User: The target is the bacterial UPF0225 protein CMO55_23845.

Target sequence: MSEIVCPCQSGKTYSLCCQPFHLAKAKPETAEQLMRSRYSAFALRLVDFLVTTTHPNSRSPRLKRDLEASIDETTWIGLEILKTSGGGSGDKTGKVEFVAKYRFGKDPKVLELHEHSRFRRFKGNWLYLDGKG

Starting minibinder: NKEIELFKRVFKRFLRVLRLLKEKEKRTGKPPYPSTFPTNPRETRFERLAKEGASPEKLREFAESSEKFIERLEERLKE

Predicted starting complex, target first:
């Protein structure tokens, strides 16, 4: 269903925002585009996309198994990009600072995650390296 | 009372395993558990429940649901 609003809060529909990246019909050109696509992948439970967009230097052998075990515990309900540093189409590294809102399990309380994420190109592709709270 | 004690015990166990996994990461140069995005929500939830004085029933429920997750993290220490 491509008529839904994109989970990443860009204001675009999913089909015009993150879906082309999830279907491998396009590649993110900036670190922010990658970050938004990964946020949407968490919201939509797209584990393989999260694994393949994690930089090999940060991809633990158990990443897929760990994501499968935990990804359903959160319901992502909001994203706000606070700042980007580098990460443009011509850059090799980038940082994105954001706040995400979520609910955990069946608890109705809205919680916030604040993260400073690092991204790096690997063979031309933006990939997620790591994050700090 | 018993629920609060359970929650505090599970929270301490969680913090201990996270500290040990971070120490392992420094020694090996690789994260021994998933990147922050999916694990941060549970850590954040522990902290907020402890801070806001949630009901004993909510604390018990969260502590019990967290034990399996913590056990999986503890298995990572053995790898």
């Amino acid at each position: 269903m491509s008529e839904i609003v994109c989970p990443c809060q860009s204001g675009k529909t999913y089909s015009l925002c993150c879906q082309p990246f999830h279907l491998a019909k396009a590649k993110p050109e900036t670190a922010e585009q990658l970050m938004r696509s990964r946020y949407s992948a968490f919201a939509l439970r797209l584990v393989d996309f999260l694994v393949t967009t994690t930089h090999p230097n940060s991809r633990s052998p158990r990443l897929k198994r760990d994501l499968e075990a935990s990804i359903d515990e959160t319901t992502w309900i909001g994203l706000e990009i606070l700042k980007t540093s580098g990460g443009g189409s011509g850059d090799k590294t980038g940082k994105v600072e954001f706040v995400a809102k979520y609910r955990f399990g069946k608890d109705p309380k809205v919680l916030e995650l604040h993260e400073h994420s690092r991204f790096r190109r690997f063979k031309g592709n933006w990939l997620y390296l790591d994050g700090k709270g | 009372n018993k629920e609060i004690e359970l929650f505090k015990r599970v929270f301490k166990r969680f913090l201990r395993v996270l500290r040990l996994l971070k120490e392992k990461e420094k020694r090996t140069g690789k994260p021994p558990y998933p990147s922050t995005f999916p694990t941060n929500p549970r850590e954040t939830r522990f902290e907020r429940l402890a801070k806001e004085g949630a009901s004993p029933e909510k604390l018990r429920e969260f502590a019990e649901s967290s034990e399996k997750f913590i056990e999986r993290l503890e298995e990572r220490l053995k790898e």

Every structure and binding outcome here is a computed prediction, and none is measured.

What does the binder mutant P31D/N40F/R45I do?

Expert: Binder Pro31 touches target Ser58, Asn40 touches target Leu113, and Arg45 lies against target Leu111 while salt-bridging Asp107. The modelled interaction gets much weaker, with no reliable placement of the binder. Losing the salt bridge may contribute.

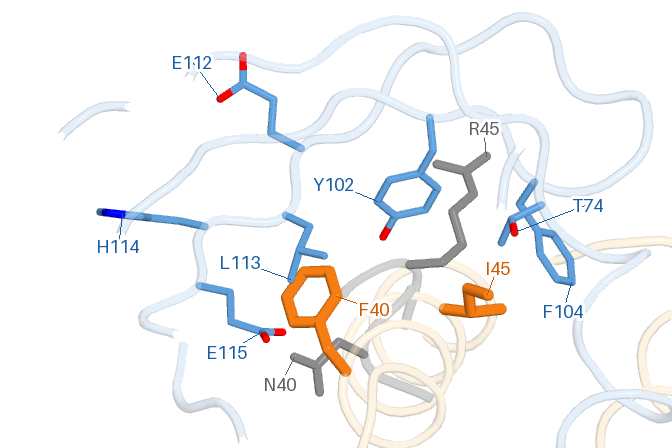
R45I and N40F near target Phe104 and Leu113, with old side chains gray, new ones orange and target residues blue. These views use one predicted model apiece and draw its polar contacts as dashes; the text goes by what most predictions agree on, which may be fewer bonds.

User: And R45L/R76K?

Expert: Binder Arg45 pairs with target Asp107, and Arg76 with target Asp66. Computed binding goes down, and the pose is uncertain. Lysine keeps its position's charge, but leucine cannot form a salt bridge, a possible cost.

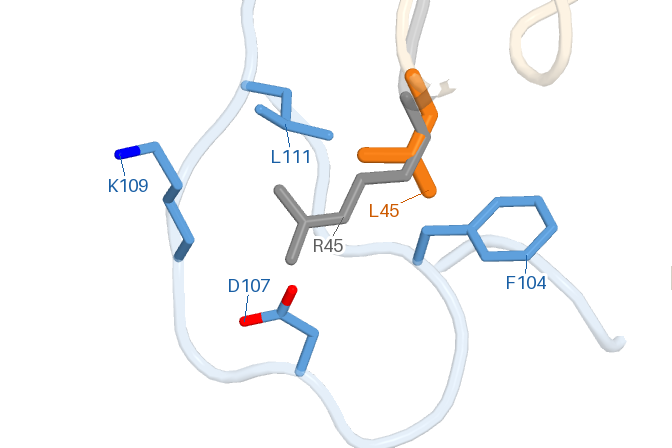
R45L beside target Asp107 and Leu111.

User: What about F37M/R76L?

Expert: Binder Phe37 sits among target Tyr39, Phe42, Trp76, Phe98 and Leu113, while Arg76 pairs with target Asp66. Computed binding drops sharply, leaving no trustworthy contacts. Flexible methionine may fill that aromatic pocket poorly, and a charge pair goes too.

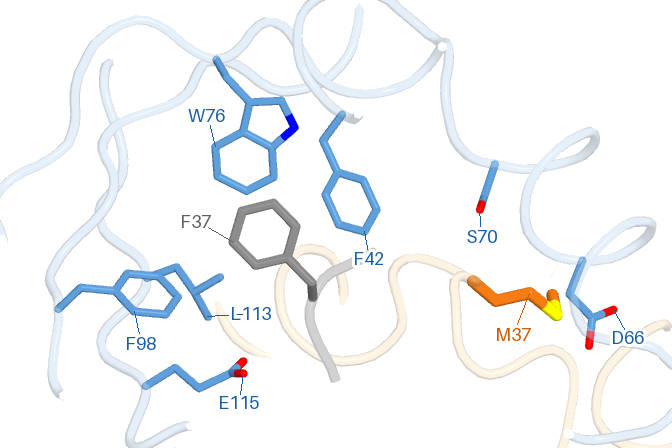
F37M overlaid on the earlier pose, near target Phe42, Trp76 and Phe98.

User: How does F37I/P41K/R76N fare?

Expert: Besides those same two binder residues, this replaces Pro41, which touches target Thr74, Trp76, Tyr102 and Phe104. The modelled interaction becomes far weaker, without a settled pose. A charged lysine among aromatic rings is one plausible cause.

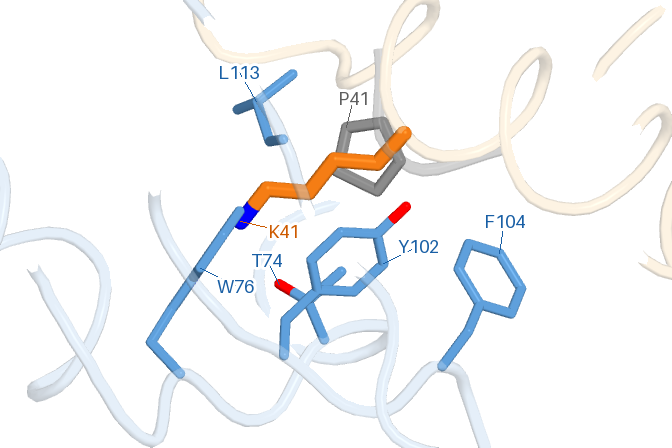
P41K overlaid on the earlier pose, near target Trp76 and Tyr102.

User: What happens with F37Y/R42M?

Expert: Binder Phe37 fills the aromatic pocket, and Arg42 salt-bridges target Glu73 and touches Phe104. Computed binding goes down steeply. The geometry is unresolved, but burying a hydroxyl or losing the bridge could each hurt.

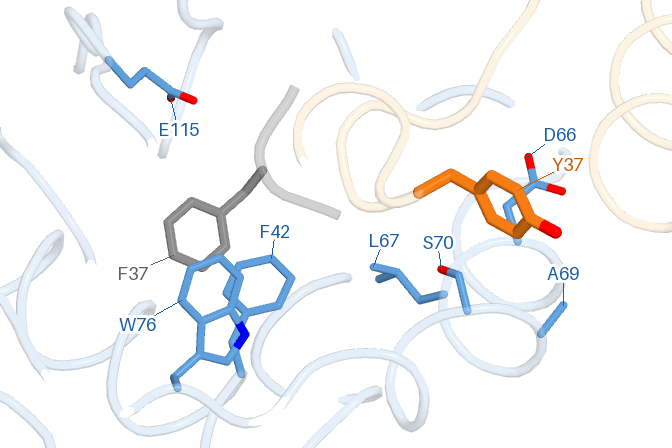
F37Y overlaid on the earlier pose, near target Phe42 and Trp76.

User: And S35M/P41W?

Expert: Binder Ser35 touches target Tyr128, and the Pro41 backbone hydrogen-bonds to target Tyr102. The modelled interaction weakens greatly, and no dependable pose emerges. Tryptophan may be too bulky for proline's niche.

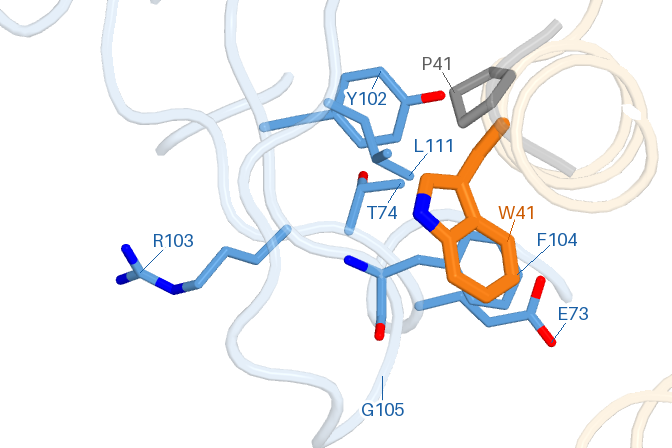
P41W overlaid on the earlier pose, near target Tyr102 and Phe104.

User: What does R72Y/E75D do?

Expert: Binder Arg72 pairs with target Asp66, close to the like charge of Arg65; binder Glu75 has no steady partner. Computed binding falls a long way. Placement is uncertain, but the lost attraction may outweigh any relief from repulsion.

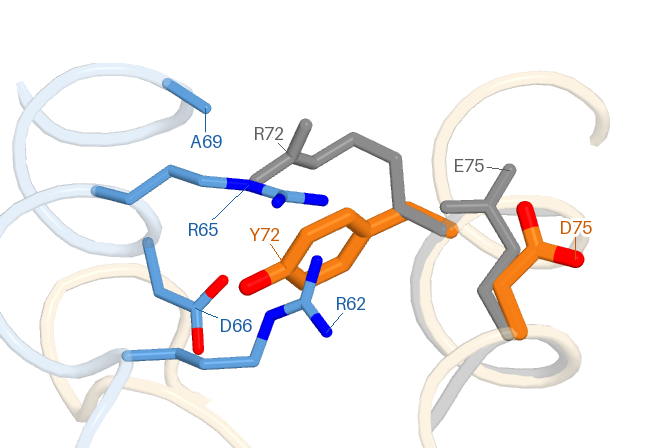
R72Y and E75D overlaid on the earlier pose, near target Arg65 and Asp66.

User: How about F37Y/R45K?

Expert: Binder Phe37 occupies the pocket, and Arg45 meets target Asp107 and Leu111. The modelled interaction gets much weaker, with no clear pose. Both changes are conservative, suggesting that a ring or a charge alone is not enough at one or both sites.

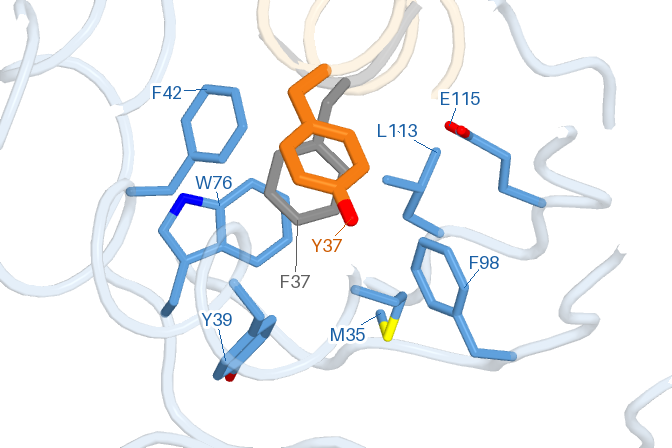
F37Y near target Tyr39, Phe42 and Trp76.

User: And E52W/E79N?

Expert: Binder Glu52 and Glu79 salt-bridge target Lys109 and Arg62, respectively. Computed binding goes far down. The new contacts are unknown, but neutral replacements probably sacrifice both attractions.

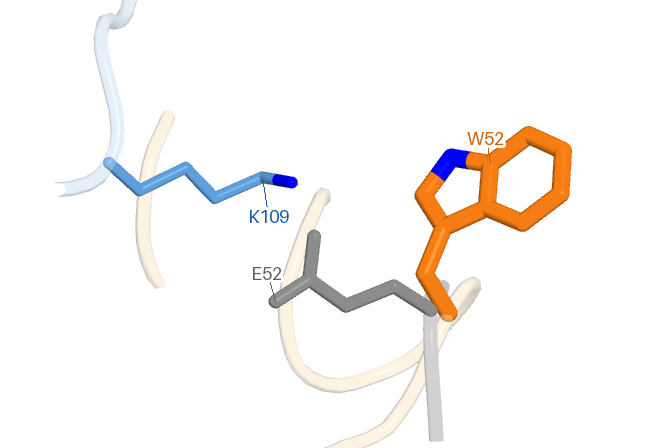
E52W overlaid on the earlier pose, beside target Lys109.

User: What of R42Y/E79W?

Expert: Binder Arg42 pairs with target Glu73, and Glu79 with target Arg62. A much weaker modelled interaction results, lacking a reliable pose. Aromatic bulk apparently does not compensate for these charges.

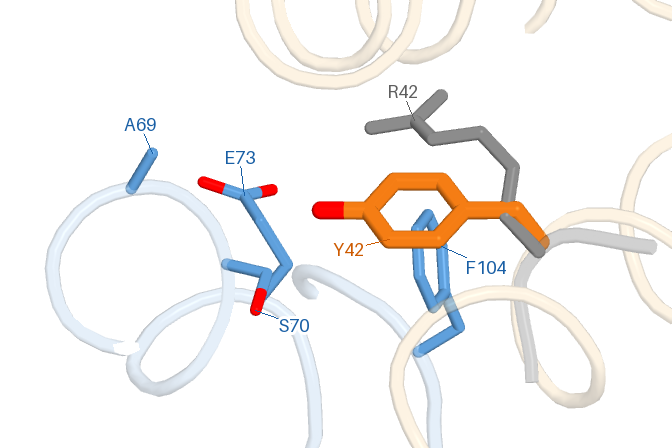
R42Y near target Glu73 and Phe104.

User: And R72Q/E79M?

Expert: Binder Arg72 and Glu79 pair with target Asp66 and Arg62. Computed binding drops heavily, and the binder's position is unclear. Removing both bridges could loosen its C-terminal end from that target helix.

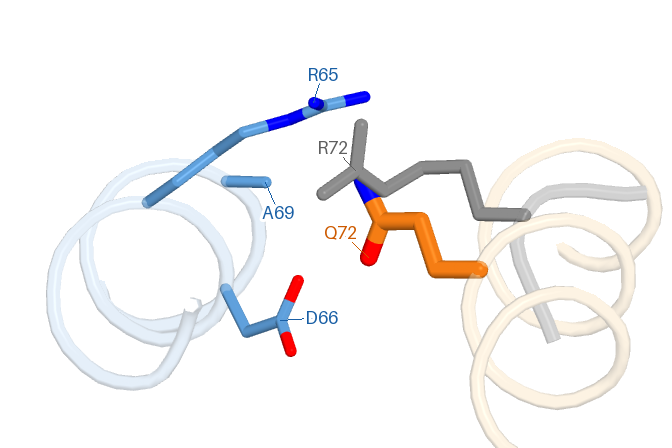
R72Q near target Arg65 and Asp66.

User: What does P31F/P38H/R72E do?

Expert: Binder Pro31 touches target Ser58, Pro38 touches target Phe42 and Leu67, and Arg72 pairs with target Asp66. The modelled interaction gets far weaker, with no credible pose. Glutamate may repel Asp66, and polar histidine may suit the hydrophobic patch poorly.

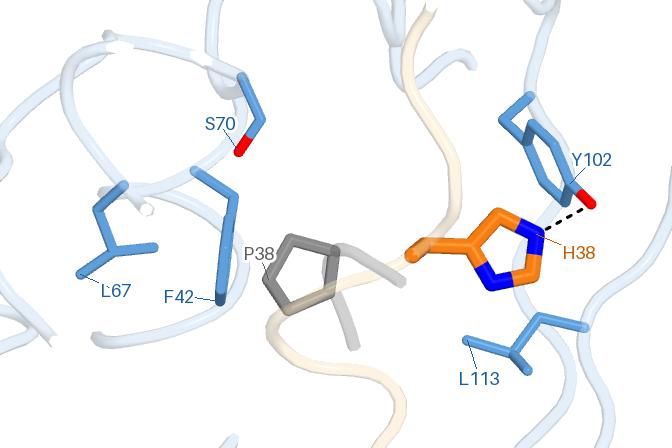
P38H near target Phe42 and Leu67.

User: How does R42Y/F62V/R72Q fare?

Expert: Binder Arg42 and Phe62 both contact target Phe104, and the two arginines pair with target Glu73 and Asp66. Computed binding goes down sharply. The arrangement is unresolved, though lost charges and reduced packing could both matter.

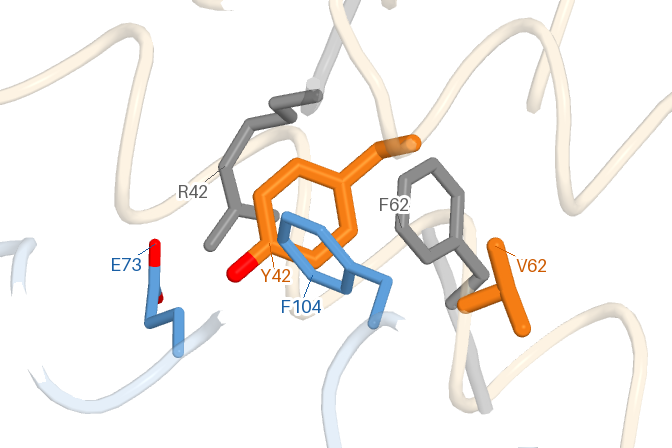
R42Y and F62V overlaid on the earlier pose, near target Glu73 and Phe104.

User: And R45H/R48K/R76M?

Expert: Binder Arg45 and Arg48 rest on target Leu111, while Arg45 and Arg76 bridge to target Asp107 and Asp66. The modelled interaction gets weaker, and its geometry is doubtful. Histidine and methionine probably cannot sustain those bridges.

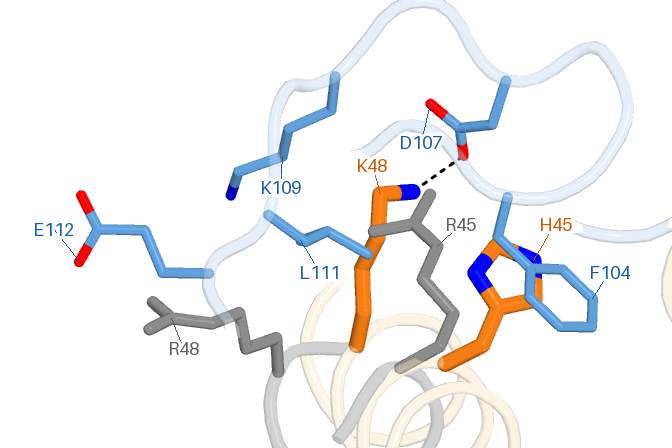
R45H and R48K near target Asp107 and Leu111.

User: What about P38L/N40Q?

Expert: Binder Pro38 touches target Phe42 and Leu67, and Asn40 touches target Leu113. The modelled interaction gets much stronger, so this mutant replaces the starting design as the current lead.

Binder Leu38 contacts target Leu67, and Gln40 stays on target Leu113. Target Lys109 gains contact with binder Arg48 but loses binder Glu52, and the binder's Pro41 backbone hydrogen bond disappears. Leucine may suit the helix better than proline while staying hydrophobic, and glutamine reaches farther, but neither change is tested alone.

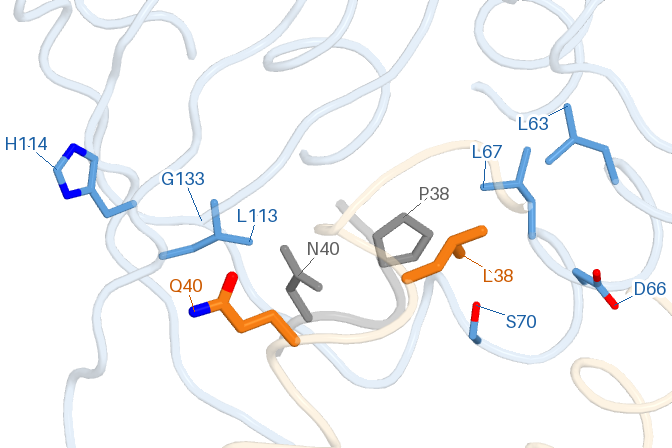
P38L and N40Q near target Leu67 and Leu113.

User: What does P34D/T44I/R48Q do to that lead?

Expert: There, binder Pro34 has no steady contact, Thr44 only grazes target Tyr102 and Leu111, and Arg48 meets target Lys109 and salt-bridges Asp107. Computed binding goes up, and all three changes carry forward.

Binder Asp34 nestles against target Ser58, Arg59, Ser60 and Leu63, hydrogen-bonding to the Ser60 backbone. Ile44 reaches target Leu113, Gln48 touches target Lys109 and Leu111, and the binder's Pro41 backbone bond returns. Anchoring the loop and adding hydrophobic contact plausibly outweigh the lost bridge.

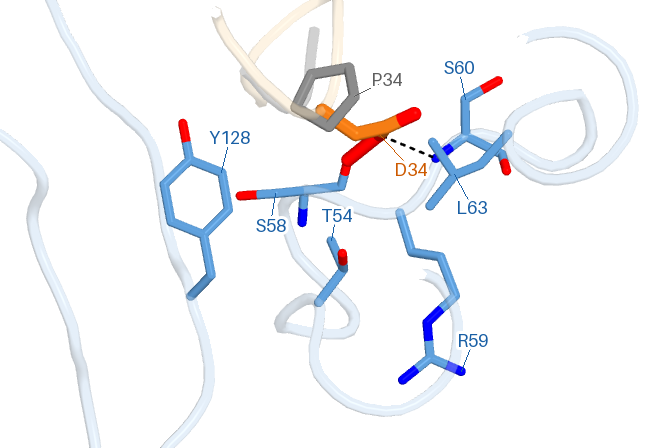
P34D near target Ser58, Arg59, Ser60 and Leu63.

User: And D34L/F69S/E79Y?

Expert: Binder Asp34 holds that target loop, Phe69 brushes target Ser70, and Glu79 bonds with target Ser60 and Arg62. Computed binding goes down, so the current lead stays. Binder Leu34 and Ser69 find no steady partners, and Tyr79 only skims target Arg62. The lost polar bonds are a likely cause.

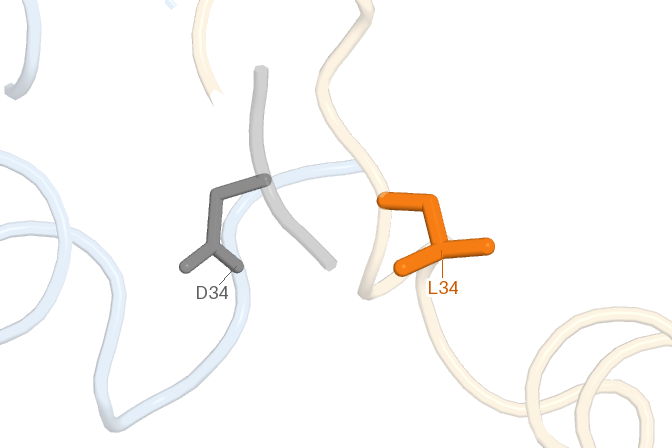
D34L, with the old binder overlaid on the new pose and no target residue close enough to draw.

User: How about S35L/P41A?

Expert: Binder Ser35 lightly touches target Arg38, Phe42 and Tyr128, while Pro41 contacts target Thr74, Trp76, Tyr102, Phe104 and Leu113. The modelled interaction gets stronger, making this the current lead.

Binder Leu35 lies against target Asp66 and Leu67. Ala41 keeps target Trp76 and Tyr102, including the backbone hydrogen bond. Binder Leu38 shifts from target Leu67 to Phe42, and binder Pro31 gains target Leu129 and Asp130, though binder Thr36 loses its bond to target Glu115. Leucine probably adds useful packing while alanine fits a tight space, but their effects cannot be separated.

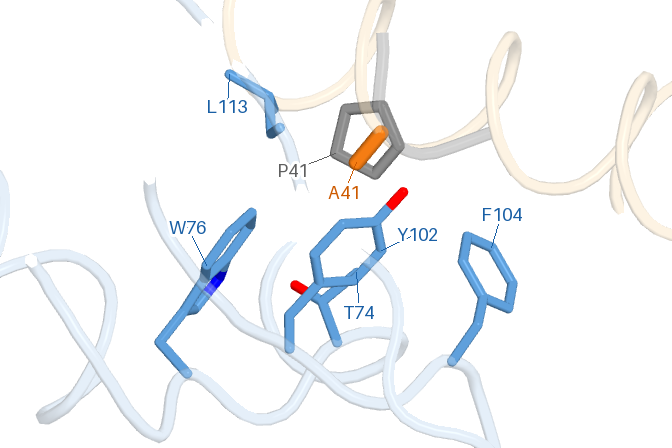
P41A near target Trp76 and Tyr102.

User: What happens with Q40Y/I44L?

Expert: Binder Gln40 touches target Leu113 and hydrogen-bonds to Glu115 and the Gly133 backbone; binder Ile44 contacts target Leu111 and Leu113. Computed binding falls far below the current lead's, with no dependable pose. Tyrosine may fail to reproduce glutamine's bonds, and leucine's different branching may fit less well.

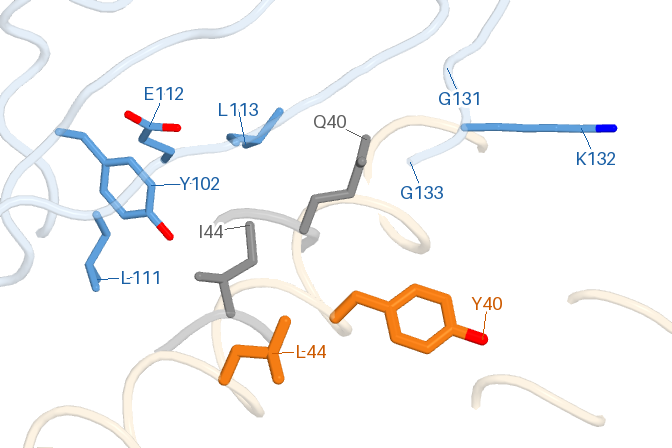
Q40Y and I44L overlaid on the earlier pose, near target Leu111, Leu113 and Gly133.

User: Which design is best overall, and what does this target want?

Expert: The best carries P34D/S35L/P38L/N40Q/P41A/T44I/R48Q, and its modelled interaction is much stronger than the starting design's, with a confidently predicted interface.

Final sequence: NKEIELFKRVFKRFLRVLRLLKEKEKRTGKPPYDLTFLTQAREIRFEQLAKEGASPEKLREFAESSEKFIERLEERLKE

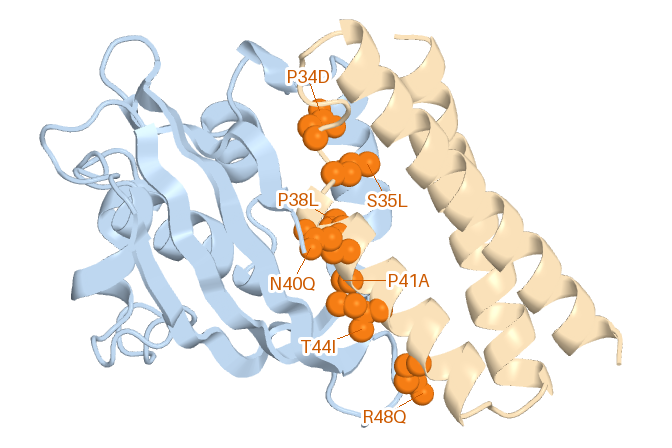
The whole final complex, target pale blue and binder pale orange, with side chains that differ from the start as orange spheres.

The predictions favor a hydrophobic center, with binder Phe37 in the target's aromatic pocket and a small residue at binder position 41 against target Trp76 and Tyr102. Around it, they favor binder Leu35, Leu38, Ile44 and Phe62, covering target Leu67, Phe42, Leu113 and Phe104, respectively. Binder Asp34 and Gln40 add hydrogen bonds to the target backbone.

At the rim, they favor complementary charges: binder Arg42 with target Glu73, Arg45 with target Asp107, Arg72 and Arg76 near target Asp66, and Glu79 with target Arg62. Binder position 48 can do without its charge.

Because the changes always come in groups, advice on any single position is an inference. With that limit, the predictions favor avoiding substitutes for binder Phe37, bulky or charged residues at 41, aromatic rings at 40, and removal of those rim charges.